User: Which surface of this Bacillota nucleoside deaminase does the nanobody cover?

Target: MDQDTKYMDLAYQEALKCLDKDEVPVGAIIVKDNQVIAWGHNLRETTNLATAHAEIIAINMACDKLNSWYLDECTLYVTLEPCVMCSGAIINSRIKRVVFGHLKIDG

Starting nanobody: QVQLVESGGGLVQAGDSLRLSCAASGRTDSIDIMGWFRQAPGKERERVASIFLDIGPTDYADSVKGRFTISRDNAKRTLYLQMNTLKPEDTAVYYCAAMVDYRTLYWGQGTQVTVSS

Structure prediction before any mutation:
């Protein structure tokens, strides 16, 4: 029984949705109480929004679903180590735990 | 440079199965993701299935989920699409795609799949 592997697979499945969009394939899932409550994949090129990273999209969706900025009982699963911007959003939202994968991206 | 060659298309009856193959050549060690797309006459190209080659996770369009299976033979750099319970709505040109360095998509020439009633 490995819940982290289950949820990381879902984050990778979300990343695959970037394939036809000229996006770097990053996906993210947010889990609370063993339920997926939010998800996101890179939409920066699609939306022309510099902040439209998988993590930010998922965090905003979780906040909307919970009607709260406070995600302290949530775990974020993301396919790539979060950048400085996303790390700041993770801290500000009080996410309890982050699990990230390893994509082979140079630079 | 990556070259992709599809095969296995044809004319079949509704309910039949068909297996598509995509042979990759060139600098195949840099391919990260592969996928199958399709384009029916008068419609935009849509993603059918995709896979992280080394990591393994897959994703499918809702319209094919449960009927189609993407797989690969990493030793030969061959991608497969097993298409079961085919419907007339699956009629399209099917394209193989490969993403290199998580950025550049390469495309095959396509193979026609026609499903008659």

Model: It covers a helix face running from Asp9 to Asp20, plus loops around Pro25 and from Leu103 to Gly107. Numbering is sequential along each chain, not by an antibody scheme. All structures and outcomes here are computed predictions, not measurements. Each mutant is built on, and compared with, the best design so far, called the parent.

User: How does Tyr102Glu alter the way the binder recognises the target?

Model: Predicted recognition worsens. In the parent, this CDR3 tyrosine lies against target Pro25, Leu103, Lys104 and Ile105, whereas the mutant cannot be placed reliably. A negative charge may be unwelcome on this largely nonpolar patch. Tyr102 stays.

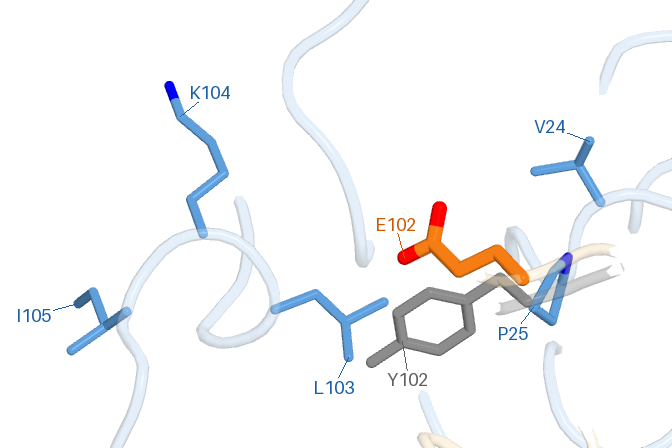
Tyr102Glu by target Pro25 and Leu103 to Ile105, with the old side chain gray, the new orange and target residues blue. Only one of the repeated predictions is pictured each time, with dashes for its possible hydrogen bonds; the text goes by what most predictions agree on, which may be fewer bonds.

User: Would Pro57Val/Asp59Leu be a step backward?

Model: No, a predicted step forward, and this mutant becomes the parent. In CDR2, Pro57 meets only target Tyr12, while valine also reaches Asp9 and Gln13. Leu59 still touches target Leu16 and Lys17 but gives up the salt bridge to that lysine. The binder's Thr58 gains a backbone hydrogen bond to target Gln13, and its Asp101 comes near the like-charged target Asp106. Broader helix contact may help, but neither change can be credited alone.

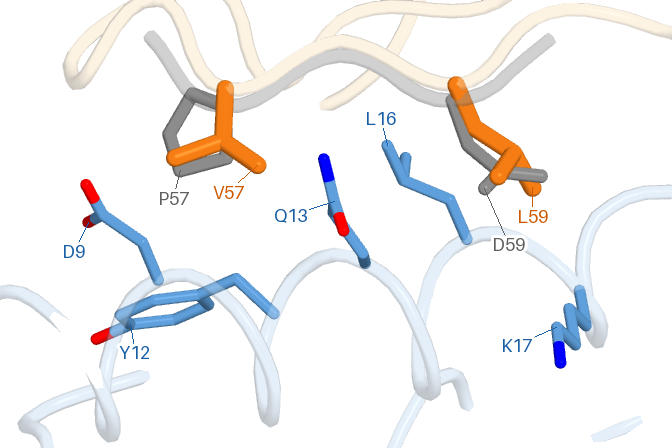
Pro57Val/Asp59Leu with target Asp9, Tyr12, Gln13, Leu16 and Lys17.

User: Can Phe52Trp be regarded as beneficial for engaging the target?

Model: Yes, it is predicted to be beneficial, and it carries forward. Phenylalanine at this CDR2 position contacts target Tyr12, Ala15 and Leu16. Tryptophan keeps those, extends to Pro25 and Leu103, and hydrogen bonds to the Tyr12 backbone. Its larger ring, with an NH donor, seems suited to spanning helix and loops. Binder Leu59 also picks up target Gln13, and the like-charge pairing with Asp106 disappears.

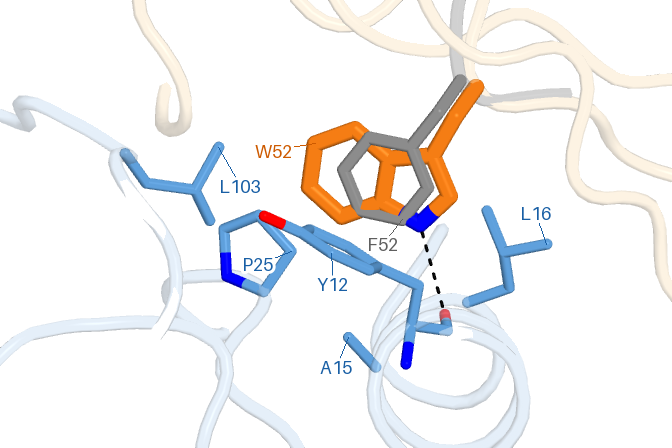
Phe52Trp with target Tyr12, Ala15, Leu16, Pro25 and Leu103.

User: Does Ile51Phe weaken or strengthen binding?

Model: It weakens predicted binding, so Ile51 stays. Either side chain at this CDR2 position only grazes target Leu16, but binder Leu59 loses touch with target Gln13. The extra bulk may disturb how CDR2 sits.

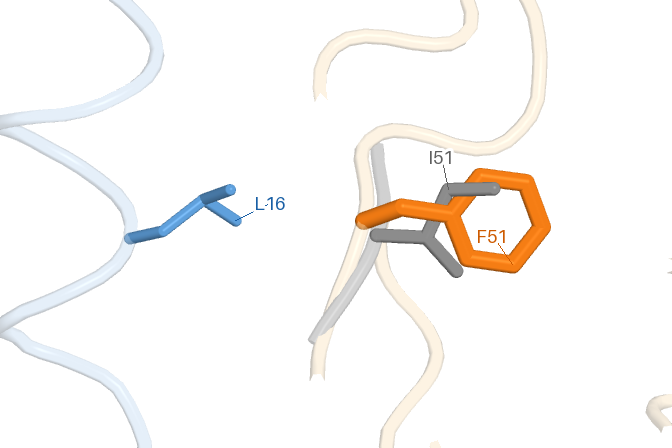
Ile51Phe near target Leu16.

User: How does Ser50Asp/Leu59Ala affect recognition?

Model: Modelled recognition worsens sharply, and the pair is dropped. In the parent's CDR2, Ser50 brushes target Leu16 and Leu19, and Leu59 rests against Gln13, Leu16 and Lys17. The mutant has no dependable binding position. A charge beside the leucines, a shortened side chain at 59, or both could be responsible.

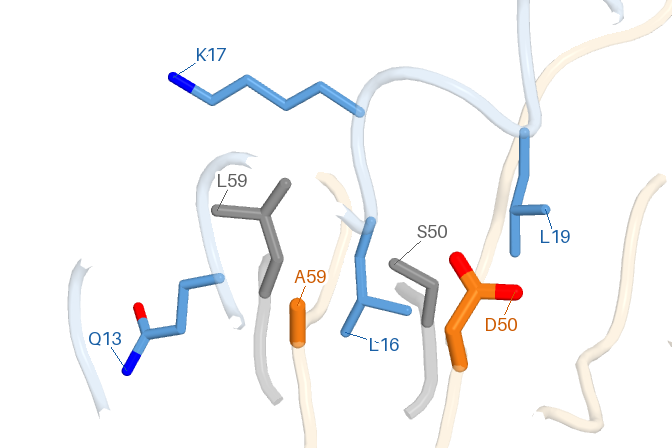
Ser50Asp/Leu59Ala with target Gln13, Leu16, Lys17 and Leu19.

User: Would Leu59Asp set the binder back?

Model: No, the prediction improves, making this the new parent. The restored aspartate keeps leucine's contacts with target Gln13 and Leu16 and regains the salt bridge to Lys17, the likely source of the gain. Elsewhere, binder Arg47 meets target Leu19, while binder Phe37 and Leu105 lose target Asp20 and Leu19, respectively. This hints that Val57 drove the earlier paired improvement, though Trp52 has arrived since.

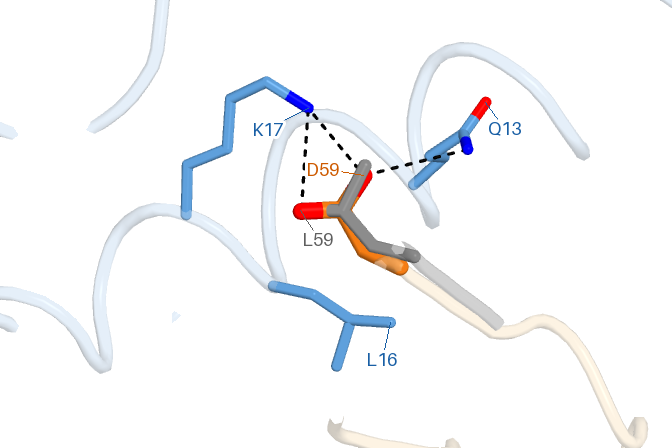
Leu59Asp with target Gln13, Leu16 and Lys17.

User: Is Ile33Ala beneficial for engagement?

Model: No, it is predicted to be detrimental, so Ile33 remains. This CDR1 isoleucine nestles against target Leu16, Leu19 and Pro25; alanine only skims the leucines, probably leaving that hydrophobic patch underfilled. The binder's framework Arg47 also loses its contact with target Leu19 and its salt bridge to Asp20, ending up near the like-charged Lys17.

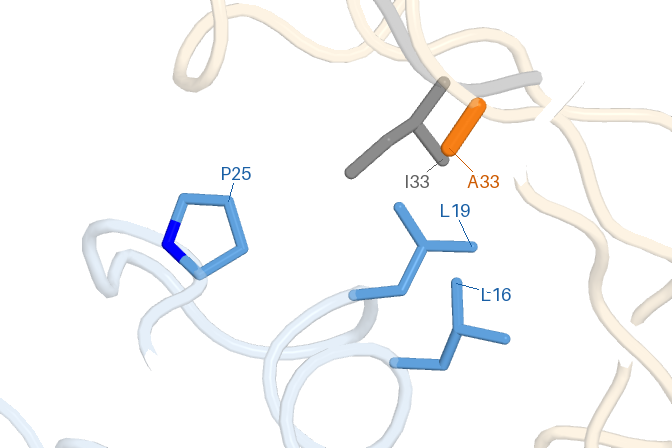
Ile33Ala with target Leu16, Leu19 and Pro25.

User: Does Asp101Asn loosen or tighten binding?

Model: Neither; predicted binding is about steady, and the parent stands. Asp101 in CDR3 has only glancing contact with target Asp106, and asparagine has no consistent partner. Removing the charge might ease repulsion, but apparently there is little to ease.

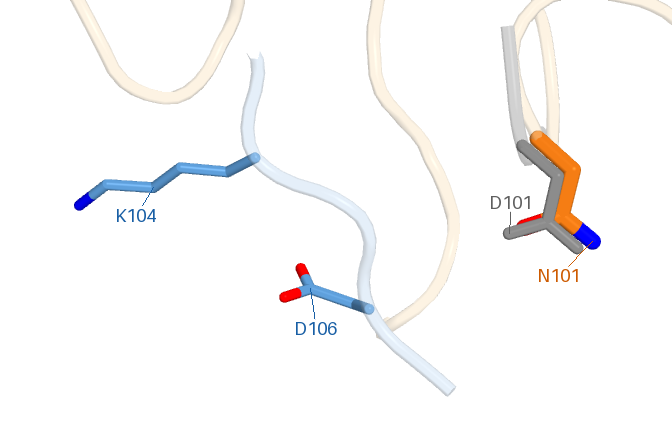
Asp101Asn near target Lys104 and Asp106.

User: What does Asp59Ser do to recognition?

Model: Predicted recognition becomes far worse, so Asp59 is kept. Serine retains target Leu16 but loses Gln13 and the Lys17 salt bridge, presumably being too short and lacking the charge. Binder Ser50 settles against Leu16, while binder Arg47 leaves Leu19.

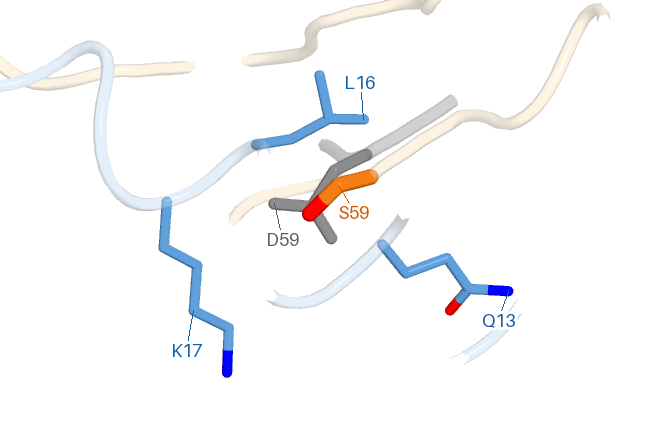
Asp59Ser with target Gln13, Leu16 and Lys17.

User: Would Ser50Arg be a step backward?

Model: Yes, predicted binding worsens greatly, and Ser50 stays. Serine sits lightly by target Leu16 and Leu19, whereas the arginine mutant yields no trustworthy complex. Together with the earlier aspartate mutant, which also carried a second change, this suggests a spot ill suited to charge or added bulk.

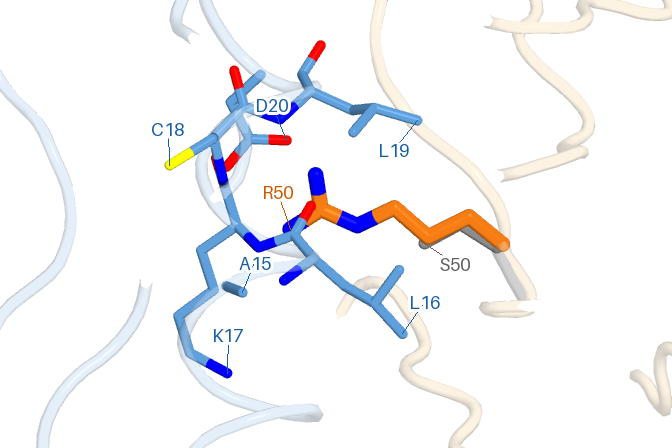
Ser50Arg laid onto the parent's pose, with target Ala15 to Asp20.

User: Can Ile51Trp be counted as helpful?

Model: No, it is strongly detrimental in the prediction and is discarded. Like isoleucine, tryptophan scarcely meets target Leu16. However, binder Asp59 loses target Gln13 and its Lys17 salt bridge, and binder Arg47 loses Leu19. As with phenylalanine, the harm looks indirect, with the larger ring perhaps displacing CDR2 further.

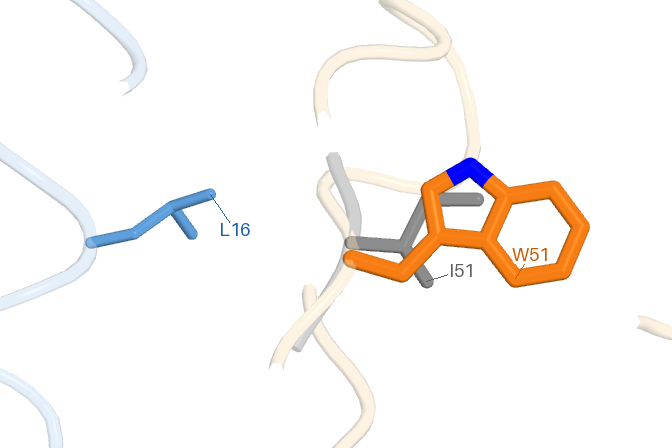
Ile51Trp near target Leu16.

User: Does Asp101Gly weaken or strengthen binding?

Model: Neither; computed binding is much the same, so the parent is retained. The faint contact with target Asp106 goes, and nothing lasting replaces it. With asparagine and glycine both tolerated, this side chain appears to contribute little.

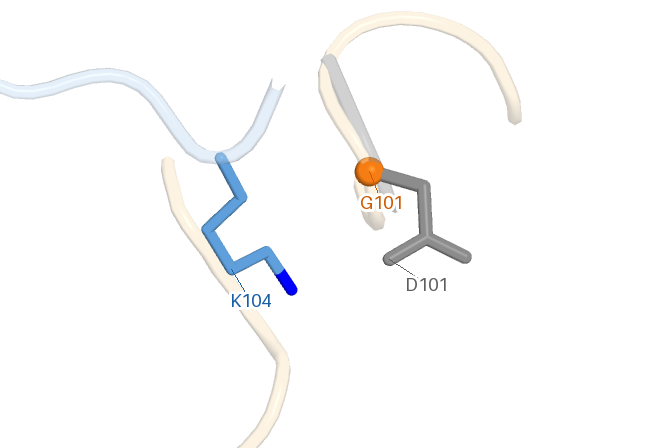
Asp101Gly near target Lys104.

User: How does Trp52Ile alter recognition?

Model: Predicted recognition falls steeply, and Trp52 remains. Isoleucine still touches target Tyr12, Leu16 and Leu103, but loses Pro25 and cannot hydrogen bond to the Tyr12 backbone. Binder Val57 and Asp59 also lose target Asp9 and Gln13, respectively. Since tryptophan beats phenylalanine too, its reach and NH group probably matter beyond simple hydrophobicity.

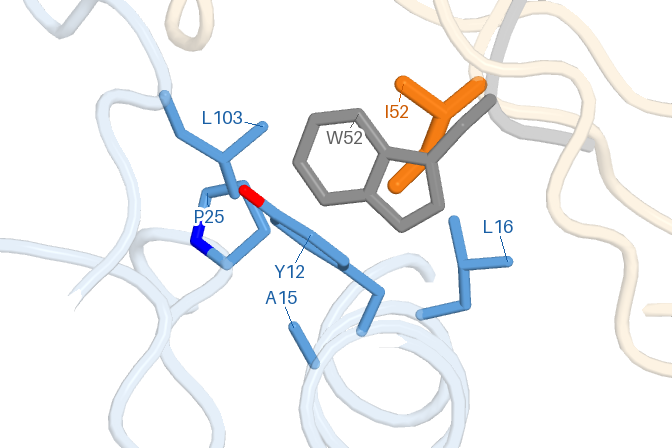
Trp52Ile with target Tyr12, Ala15, Leu16, Pro25 and Leu103.

User: Would Thr58Gly cost the binder ground?

Model: Yes, modelled binding worsens, so Thr58 stays. The backbone hydrogen bond from this CDR2 position to target Gln13 survives, so local contacts don't explain the result. Farther off, binder Arg47 loses target Leu19 and its Asp20 salt bridge, while binder Phe37 gains contact with Asp20. Glycine's flexibility may let the binder shift.

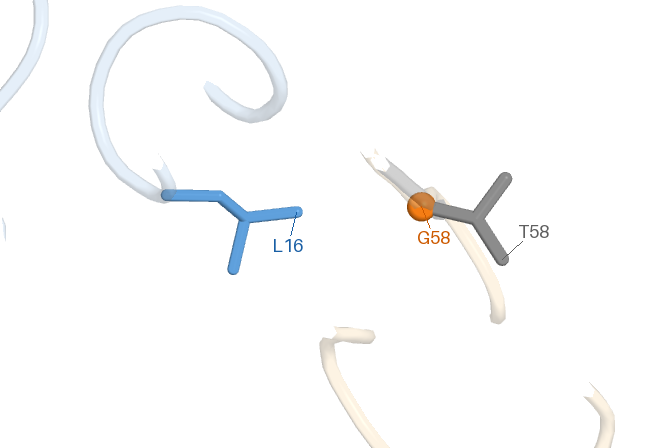
Thr58Gly near target Leu16.

User: Can Asp59Tyr be regarded as beneficial?

Model: No, it is predicted to be highly detrimental and is not kept. Tyrosine contacts target Gln13, Leu16 and Lys17 but forms no salt bridge. Binder Arg47 moves from target Leu19 to Lys17, hydrogen bonding to its backbone. Leucine also lacks the charge yet is tolerated better, so the ring's bulk probably adds to the penalty.

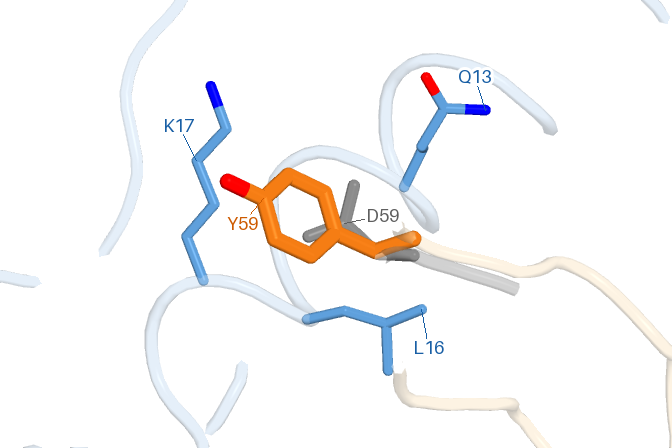
Asp59Tyr with target Gln13, Leu16 and Lys17.

User: Does Tyr102Pro/Arg103Phe strengthen or weaken binding?

Model: It weakens predicted binding, and neither change is adopted. In the parent's CDR3, Tyr102 covers target Pro25 and Leu103 to Ile105, while Arg103 grazes Asp106 and Gly107. Both replacements contact target Val24 instead. Proline may reshape the loop, but its effect cannot be separated from phenylalanine's.

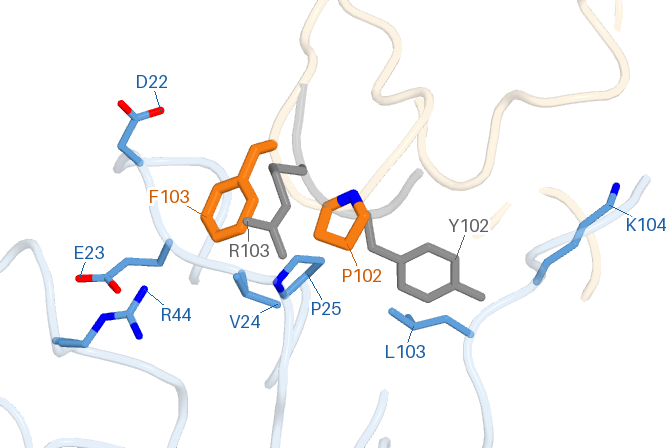
Tyr102Pro/Arg103Phe with target Val24, Pro25, Leu103 and Lys104.

User: How does Tyr102Gly alter recognition?

Model: Predicted recognition is essentially unchanged, and the parent stays. Glycine gives up tyrosine's contacts with target Leu103 to Ile105 and only brushes Val24 and Pro25, so contacts don't explain this tolerance. The ring seems dispensable here, suggesting that glutamate's penalty in the starting design reflects what it introduces, probably charge.

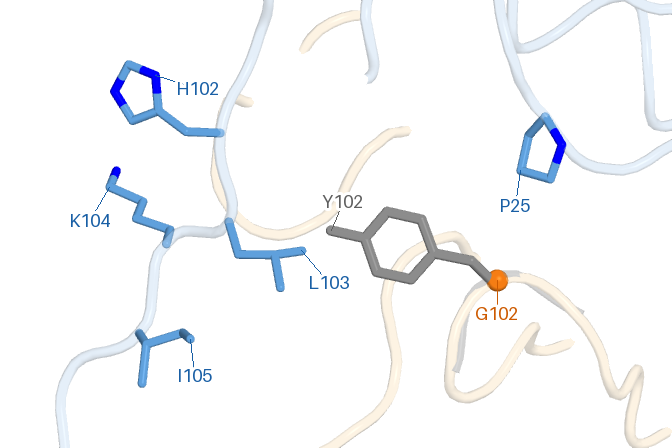
Tyr102Gly with target Pro25 and His102 to Ile105.

User: Which design is best overall?

Model: The one carrying Phe52Trp/Pro57Val, with Asp59 back in place. Its interface is modelled with confidence, and it is predicted to bind far better than the start.

Final nanobody: QVQLVESGGGLVQAGDSLRLSCAASGRTDSIDIMGWFRQAPGKERERVASIWLDIGVTDYADSVKGRFTISRDNAKRTLYLQMNTLKPEDTAVYYCAAMVDYRTLYWGQGTQVTVSS

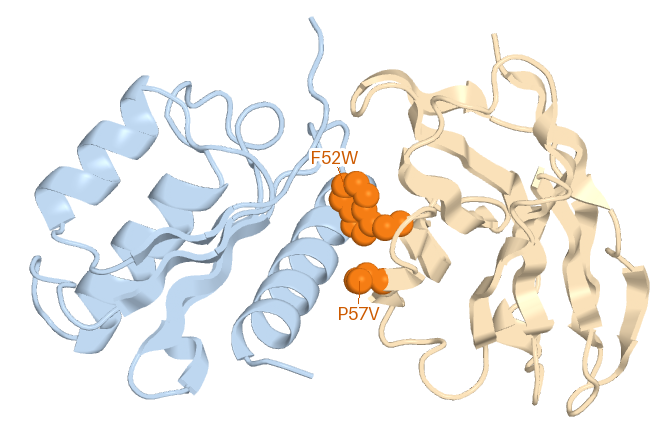
The final complex, with the target pale blue, the binder pale orange and side chains that differ from the start as orange spheres.

User: What does this target want from a binder?

Model: The predictions favor nonpolar cover over the helix and neighbouring Pro25, flanked by matching charges. Binder position 52 does best with tryptophan, spanning target Tyr12, Leu16, Pro25 and Leu103 and donating a backbone hydrogen bond. Position 33 prefers a substantial hydrophobe such as isoleucine against target Leu16, Leu19 and Pro25. Position 59 favors aspartate opposite target Lys17. Valine at 57 appears useful along the helix, though it is never changed alone. Binder Arg47 pairs with target Asp20, and Ile55, Phe37 and Met99 add nonpolar contacts, but none of these is tested by a change.

The predictions also favor keeping position 50 small and neutral, isoleucine at 51 and threonine at 58. They argue against aromatic rings at 51, glycine at 58, smaller side chains at 33 or 52, serine or tyrosine at 59, and glutamate at 102. CDR3 positions 101 and 102 each tolerate glycine, so the side chains that appear to carry this interface are chiefly Ile33, Trp52 and Asp59.